Interviewer: The starting design is a nanobody against a bacterial symmetrical bis(5'-nucleosyl)-tetraphosphatase.

The binder: EVQLVESGGGVVQPGRSLRLSCAASGFTISNYDDHWVRQAPGKGLEWIGNIDKSGTAYYNPSLKSLVTISRDDSTNTLYLQMNSLRAEDTAIYYCARASYSEPSGDLKFLSWGKGTLVTVSS

The target: MRLALLSDIHGNLQALDACLAHARAQRTQRFAFLGDMVGYGAQPAEVLERIMLLTEEGAVVLKGNHDDMAVNPPAVPKTIGDSTAGWTHRQLNDSQREWIAALPLTHHMDTVLLVHASVDAPELWRYVYDERSASESLNAASAFPDVRYVFGGHVHLQTLYYRGTDGLMKFTPQSGVAVPVPKHRQWLSTVGSVGQPRDGKTQAMYALLDTERQQLTYHRVPYDHYTAATAIRRAGLPEFFAQRLEEGR

Computed backbone of the complex, before any changes:
């Protein structure tokens, strides 16, 4: 099965549409959305509409922390991004907010376990950004039978981890190059951000798992990031989030 | 001790202008990204604009013709000039200092003022 893994879309409709078109051209059979469909970005309702239609084709959808904040905006925000959650909440209708509220934190399908952040206490939104945090997430995944692959987002970076002889090994993949991920090992990947890449490049990020060939390919997809940034400015959202799209930071 | 103190709020008639001040102590305002935010009664926070380290100001487009953000480095003070005030501009006005933070990858609020109330009433 060819499974496309998309995360951290963050209301970036232009990036989402580009990634969907690219993934279909890669002969994707099923989509999984790993959370943070909304937050930061100017087109949250339009992004949700796209994803909800894909659930009719069997797409899996998880909740991320910004999805949760769009339903329940924090009274005391810790970041500028959190402070815009009230705006996102008002862009959604009641049906859309209820749909988000019902989303699961994890999804298990055969050898694959999906989560937005860490499998270890997924409601706490812990970042998986190094070998230690990746090991903690993989250890928690042992509660699920037959899991060989754990996929998440949240950190907005594309990284691959696997269990070696003396602990977890970290691998930073190259775009478009299929990486062998044989199921005799345990693998954890952060798939990157569709809508808000943070590695210095503007192209949207997603990953494609081929379970039959046991191959994982990371993709970078060009999109109209200037139109996306303009939409953020026109919405009256903080300038940092527009500049971030233009710079890939 | 780091502090941000807003002043200049009060009751003002529609159509008038008002300048808010935000006095900073314990840090240099030109080293940070400084924001103005407001909260109308019963509503969420609304971003007004910011001024960056280089002194470039950015604005919410719905407010751009009505507001100007400036900074006086010699007095370590941030300003918000508001013109042609309307009843809908009634809000508590806050200044805030923010900086980039890992691992969130977002601008973390390092300090907030207590706010100053502006009431626009005929």

How do they fit together?

Designer: Mainly through the binder's CDR3 loop. Its Leu107 and Phe109 form backbone hydrogen bonds with target Ile80 and Lys78 respectively, and both pack against Ile80. Binder Asp106 hydrogen-bonds to target Tyr40, Thr79 and Gly81. The framework and CDR2 add contacts between target Arg233 and Gln243. Numbering is sequential along each chain, not by an antibody scheme. All structures and outcomes here are computed, not measured, and may be mistaken.

Interviewer: Is the interaction likely to be reinforced by S104V with F109Q?

Designer: No, it is predicted to be severely undermined, with no reliable bound arrangement. In the template, the best design so far, Phe109 lies against target Pro77, Thr79, Ile80 and Ser83. Polar glutamine may suit that patch poorly, but its effect can't be separated from the valine's.

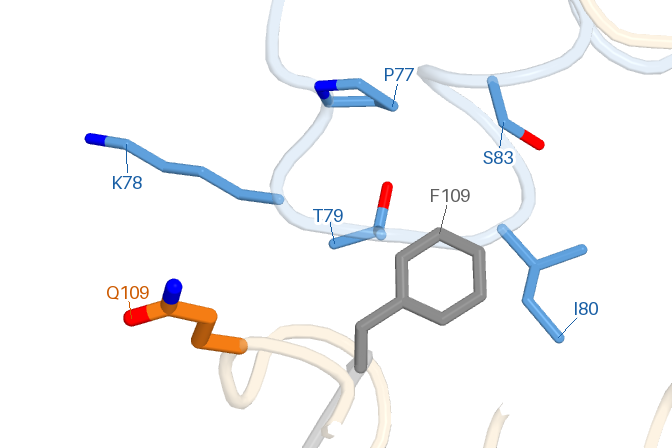
F109Q on the template's pose near target Pro77 to Ile80 and Ser83, with the old side chain gray, the new one orange and the target's residues blue. Only one of the repeated predictions is pictured each time, with dashes for its possible hydrogen bonds; the description keeps to bonds found in a majority of the models.

Interviewer: Predict the outcome of A57T with S104I on complex formation.

Designer: It is predicted to be disfavoured. Binder position 57, in CDR2, makes no lasting contact either way. In CDR3, Ser104's backbone bond to target Arg198 gives way to isoleucine packing against target Tyr127 and Tyr129. The framework gains contacts, but CDR3 loses some, including Ala98 against target Ile80, so the loop may sit less well.

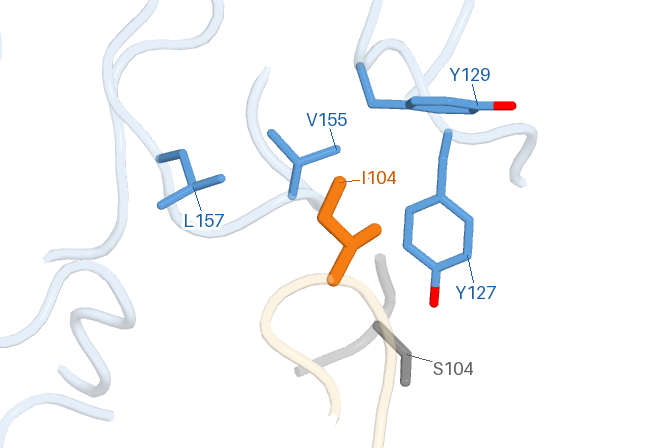
S104I, with the old binder laid onto the new pose, near target Tyr127 and Tyr129.

Interviewer: What would you expect from S104I alone?

Designer: Expect weaker binding. Ile104 touches target Tyr127 and keeps the backbone bond to Arg198. Despite gains elsewhere, binder Ala98 again leaves target Ile80, and binder Asp106 loses its bond to target Gly81. The larger side chain may nudge its neighbours out of place.

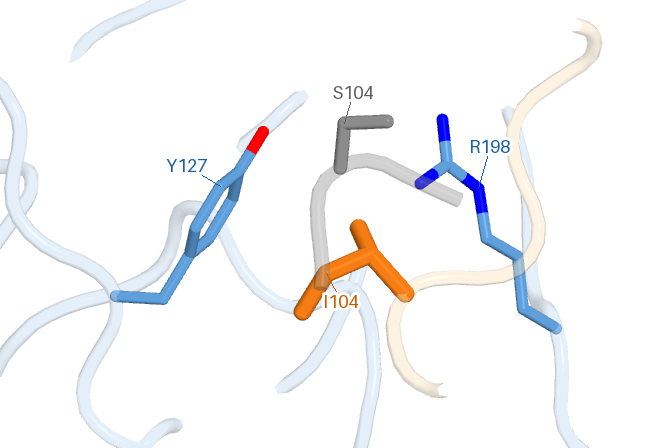
S104I, with the old binder laid onto the new pose, beside target Tyr127 and Arg198.

Interviewer: Could L107D boost affinity?

Designer: No, predicted binding drops sharply, and the binder finds no convincing position. Its Leu107 bridges target Ile80 and Phe240. Aspartate is short on nonpolar surface, and burying its charge between those greasy side chains is probably costly.

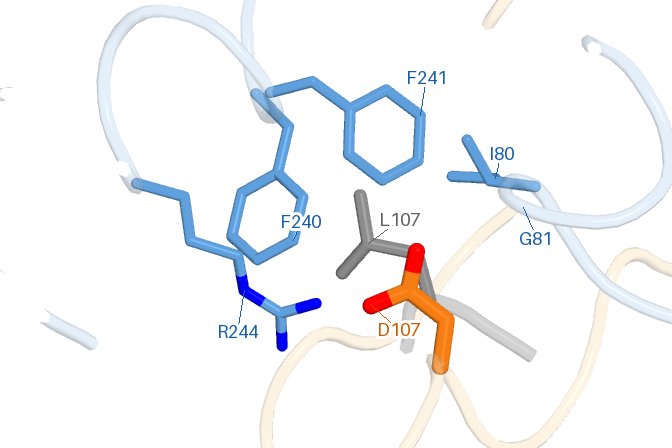
L107D among target Ile80, Phe240, Phe241 and Arg244.

Interviewer: Is D106N likely to reinforce the interaction?

Designer: No, the prediction is a much weaker one, without a trustworthy complex. Binder Asp106 sits near target Asp82, so removing its charge might seem helpful. But it also bonds to target Tyr40, Thr79 and the Gly81 backbone. Asparagine replaces an accepting oxygen with a donor group, which plausibly upsets that network.

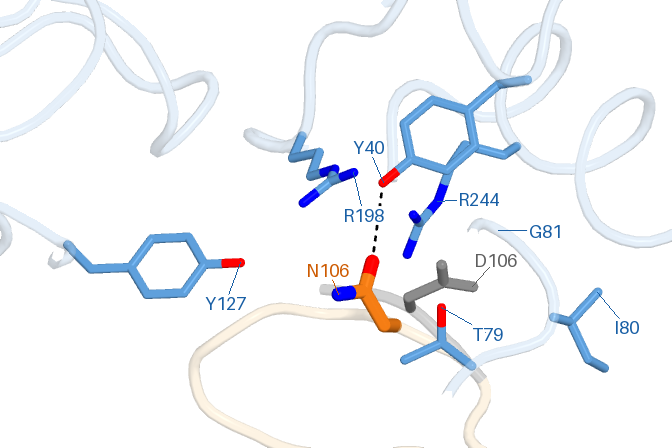
D106N near target Tyr40, Thr79, Gly81 and Arg244.

Interviewer: What is the outlook for complex formation with G105T and D106N together?

Designer: It is predicted to be strongly disfavoured, again with no dependable fit. Binder Gly105 bonds through its backbone to target Arg244, and a branched threonine could crowd that spot. Since D106N alone is so damaging, though, this says little about threonine.

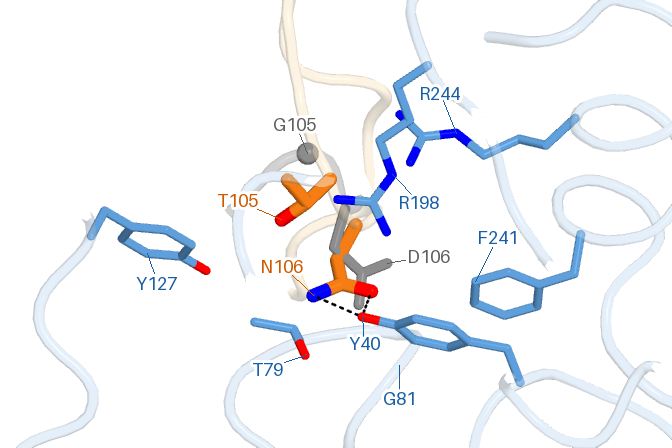
G105T and D106N near target Tyr40, Thr79, Arg198 and Arg244.

Interviewer: What would you expect if L107E were applied?

Designer: Expect weaker binding, though the complex is still modelled. Glu107 keeps the backbone bond and packing with target Ile80 but loses Phe240. Glutamate's extra methylene may let it mimic part of leucine where aspartate cannot, yet neither acid matches the hydrophobic original.

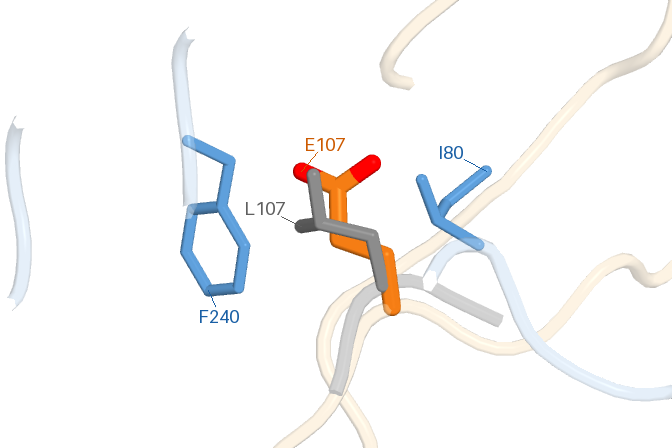
L107E beside target Ile80 and Phe240.

Interviewer: Could Y100D with K108V strengthen binding?

Designer: No, computed binding falls steeply, and no clear placement emerges. In the template's CDR3, Tyr100 rests on target Phe240, while Lys108 only grazes target Lys78 and Thr79. Losing the aromatic contact is a plausible cause, but neither edit appears alone. The starting design remains the template.

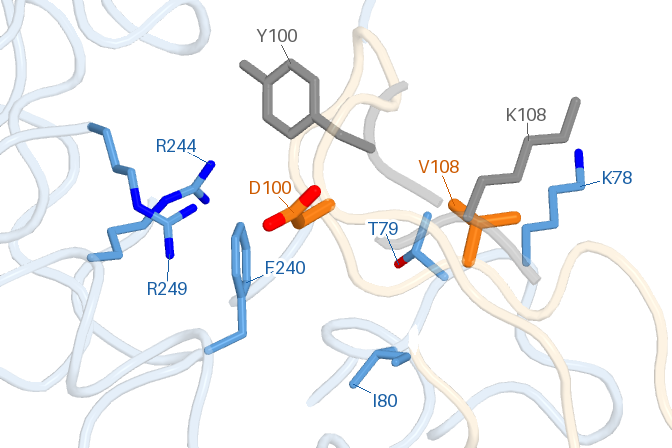
Y100D and K108V on the template's pose, near target Lys78, Thr79 and Phe240.

Interviewer: Is the interaction likely to be reinforced by P103R with S104I?

Designer: Yes, it is predicted to be greatly reinforced, and this becomes the template. Binder Pro103 packs against target Tyr127, whereas Arg103 and Ile104 only brush the target, so their own contacts don't explain the gain. Elsewhere, although some packing is lost, binder Asp106 gains a salt bridge to target Arg244 and is no longer close to target Asp82. Binder Gly105 and Asn60 add hydrogen bonds to target Arg198 and Gly236 respectively. Since S104I alone fares worse, Arg103 seems decisive in this pairing, perhaps because replacing rigid proline lets the loop resettle.

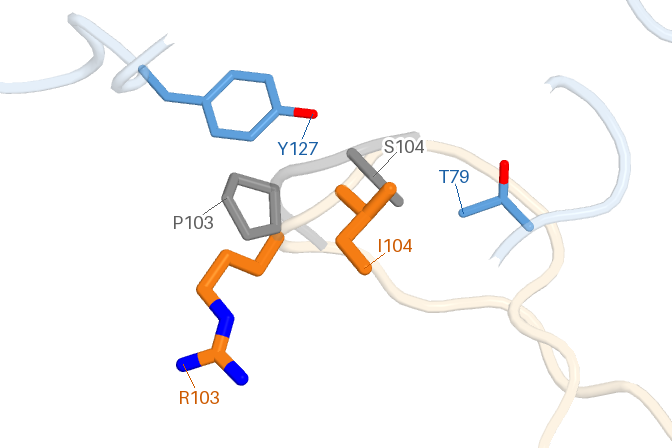
P103R and S104I near target Thr79 and Tyr127.

Interviewer: Predict the effect of Y58F with F109L on complex formation.

Designer: They are predicted to leave it about the same, so neither is kept. In CDR2, Phe58 still packs against target Glu239 but lacks the hydroxyl that bonds to Gln243. Leu109 keeps the backbone bond to target Lys78 and trades contact with Ser83 for Pro77. Binder Asp106 loses its salt bridge, suggesting that link is dispensable.

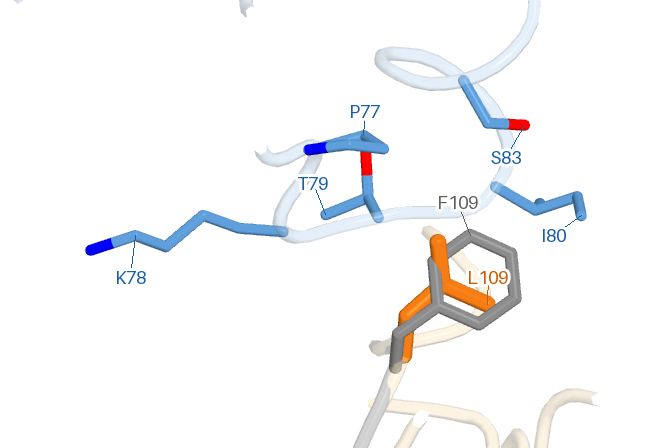
F109L alongside target Pro77 to Ile80 and Ser83.

Interviewer: What would you expect from G105N?

Designer: Expect much weaker binding. Asn105 adds a side-chain bond to target Arg244 and leans on target Arg198, but the backbone bond to Arg198 goes, as does binder Asp106's salt bridge. Glycine's small size and backbone freedom probably matter more here than added contacts.

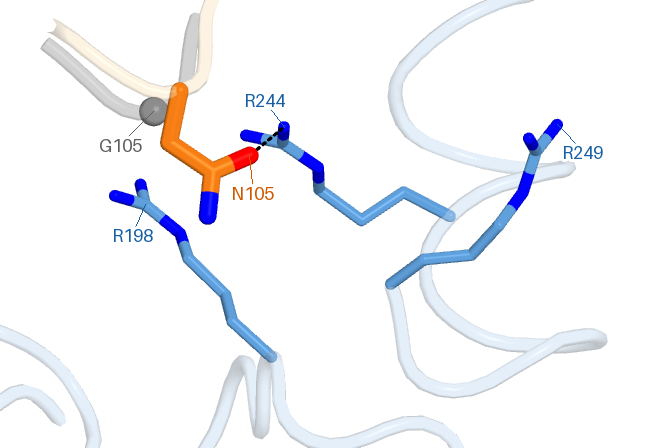
G105N among target Arg198, Arg244 and Arg249.

Interviewer: Could F109I boost affinity?

Designer: Yes, predicted binding improves, and the edit joins the template. Ile109 keeps the backbone bond to target Lys78 and packs along Pro77 to Ile80. It gives up target Ser83, which binder Leu45 picks up, and binder Ala98 regains target Ile80, although the salt bridge disappears. Leucine at 109 touches the same residues without a gain, albeit alongside Y58F, so isoleucine's branching near the backbone may fit better.

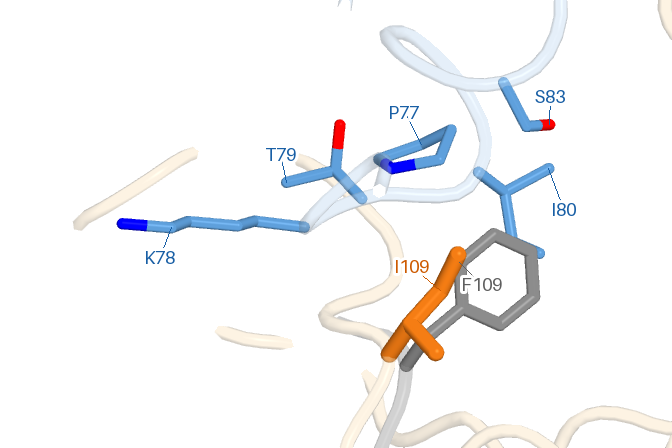
F109I alongside target Pro77 to Ile80 and Ser83.

Interviewer: Are I104P and D106M likely to reinforce the interaction?

Designer: No, they are predicted to undermine it badly, leaving no credible docking. Methionine cannot reproduce Asp106's hydrogen bonds to target Tyr40, Thr79 and Gly81, and proline could distort the backbone where Ile104 bonds to target Arg198. Either or both may be responsible.

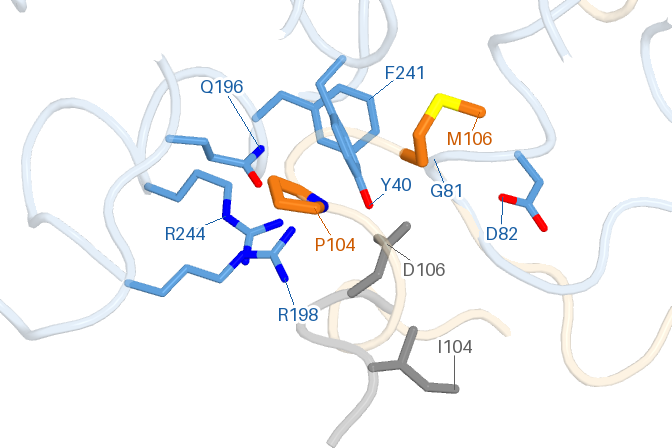
I104P and D106M on the template's pose, near target Tyr40, Gly81 and Arg198.

Interviewer: How should complex formation respond to G105P with I109F?

Designer: It is predicted to be heavily disfavoured, with the binder's placement uncertain. I109F merely restores the previous template, which docks well, so suspicion falls on proline. Its ring probably prevents the backbone shape that lets Gly105 bond to target Arg198 and Arg244.

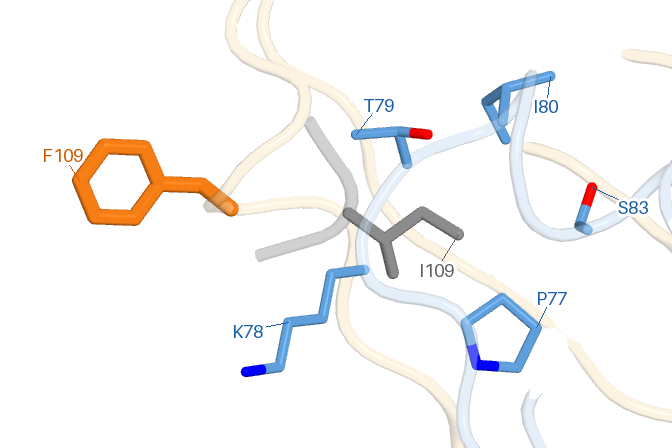
I109F on the template's pose, alongside target Pro77 to Ile80 and Ser83.

Interviewer: What would you expect from I104G?

Designer: Expect weaker binding. The backbone bond to target Arg198 survives, and binder Asp106 even gains packing against target Phe241, so the contacts don't account for it. Two consecutive glycines may leave the loop too flexible.

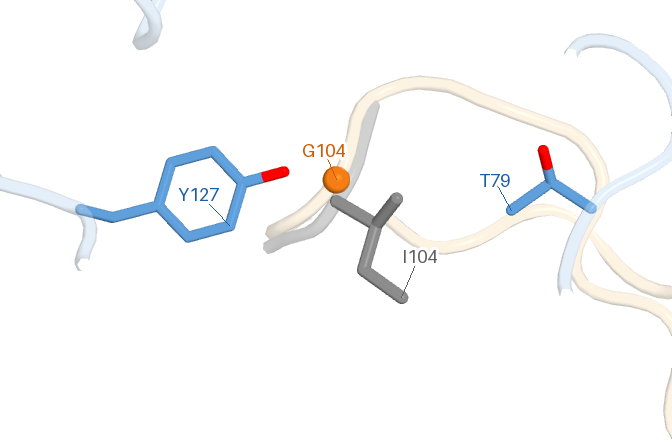
I104G near target Thr79 and Tyr127.

Interviewer: Which design comes out best overall?

Designer: The one carrying P103R, S104I and F109I, predicted to bind far better than the start, with a confidently modelled interface. In it, binder Arg103 packs against and hydrogen-bonds to target Tyr129.

Its sequence: EVQLVESGGGVVQPGRSLRLSCAASGFTISNYDDHWVRQAPGKGLEWIGNIDKSGTAYYNPSLKSLVTISRDDSTNTLYLQMNSLRAEDTAIYYCARASYSERIGDLKILSWGKGTLVTVSS

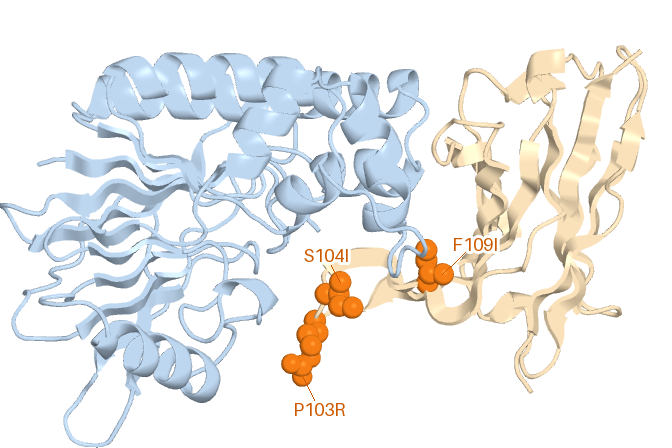
The whole final complex, with the target pale blue, the binder pale orange and the side chains of P103R, S104I and F109I as orange spheres.

Interviewer: So what does this target want from a binder?

Designer: The predictions favour a CDR3 that pairs its backbone with target Lys78 and Ile80 and covers the nearby surface with hydrophobic side chains: leucine at 107, bridging target Ile80 and Phe240, and isoleucine at 109. Binder Tyr100 against target Phe240 seems worth keeping, on thinner evidence. For the polar contacts, they favour aspartate at 106, bonding to target Tyr40, Thr79 and Gly81, and glycine at 105, beside target Arg198 and Arg244. Arginine at 103 and isoleucine at 104 are favoured as a pair.

They disfavour acids at 107, even the conservative change to asparagine at 106, larger residues at 105, glycine at 104, and isoleucine at 104 while proline still precedes it.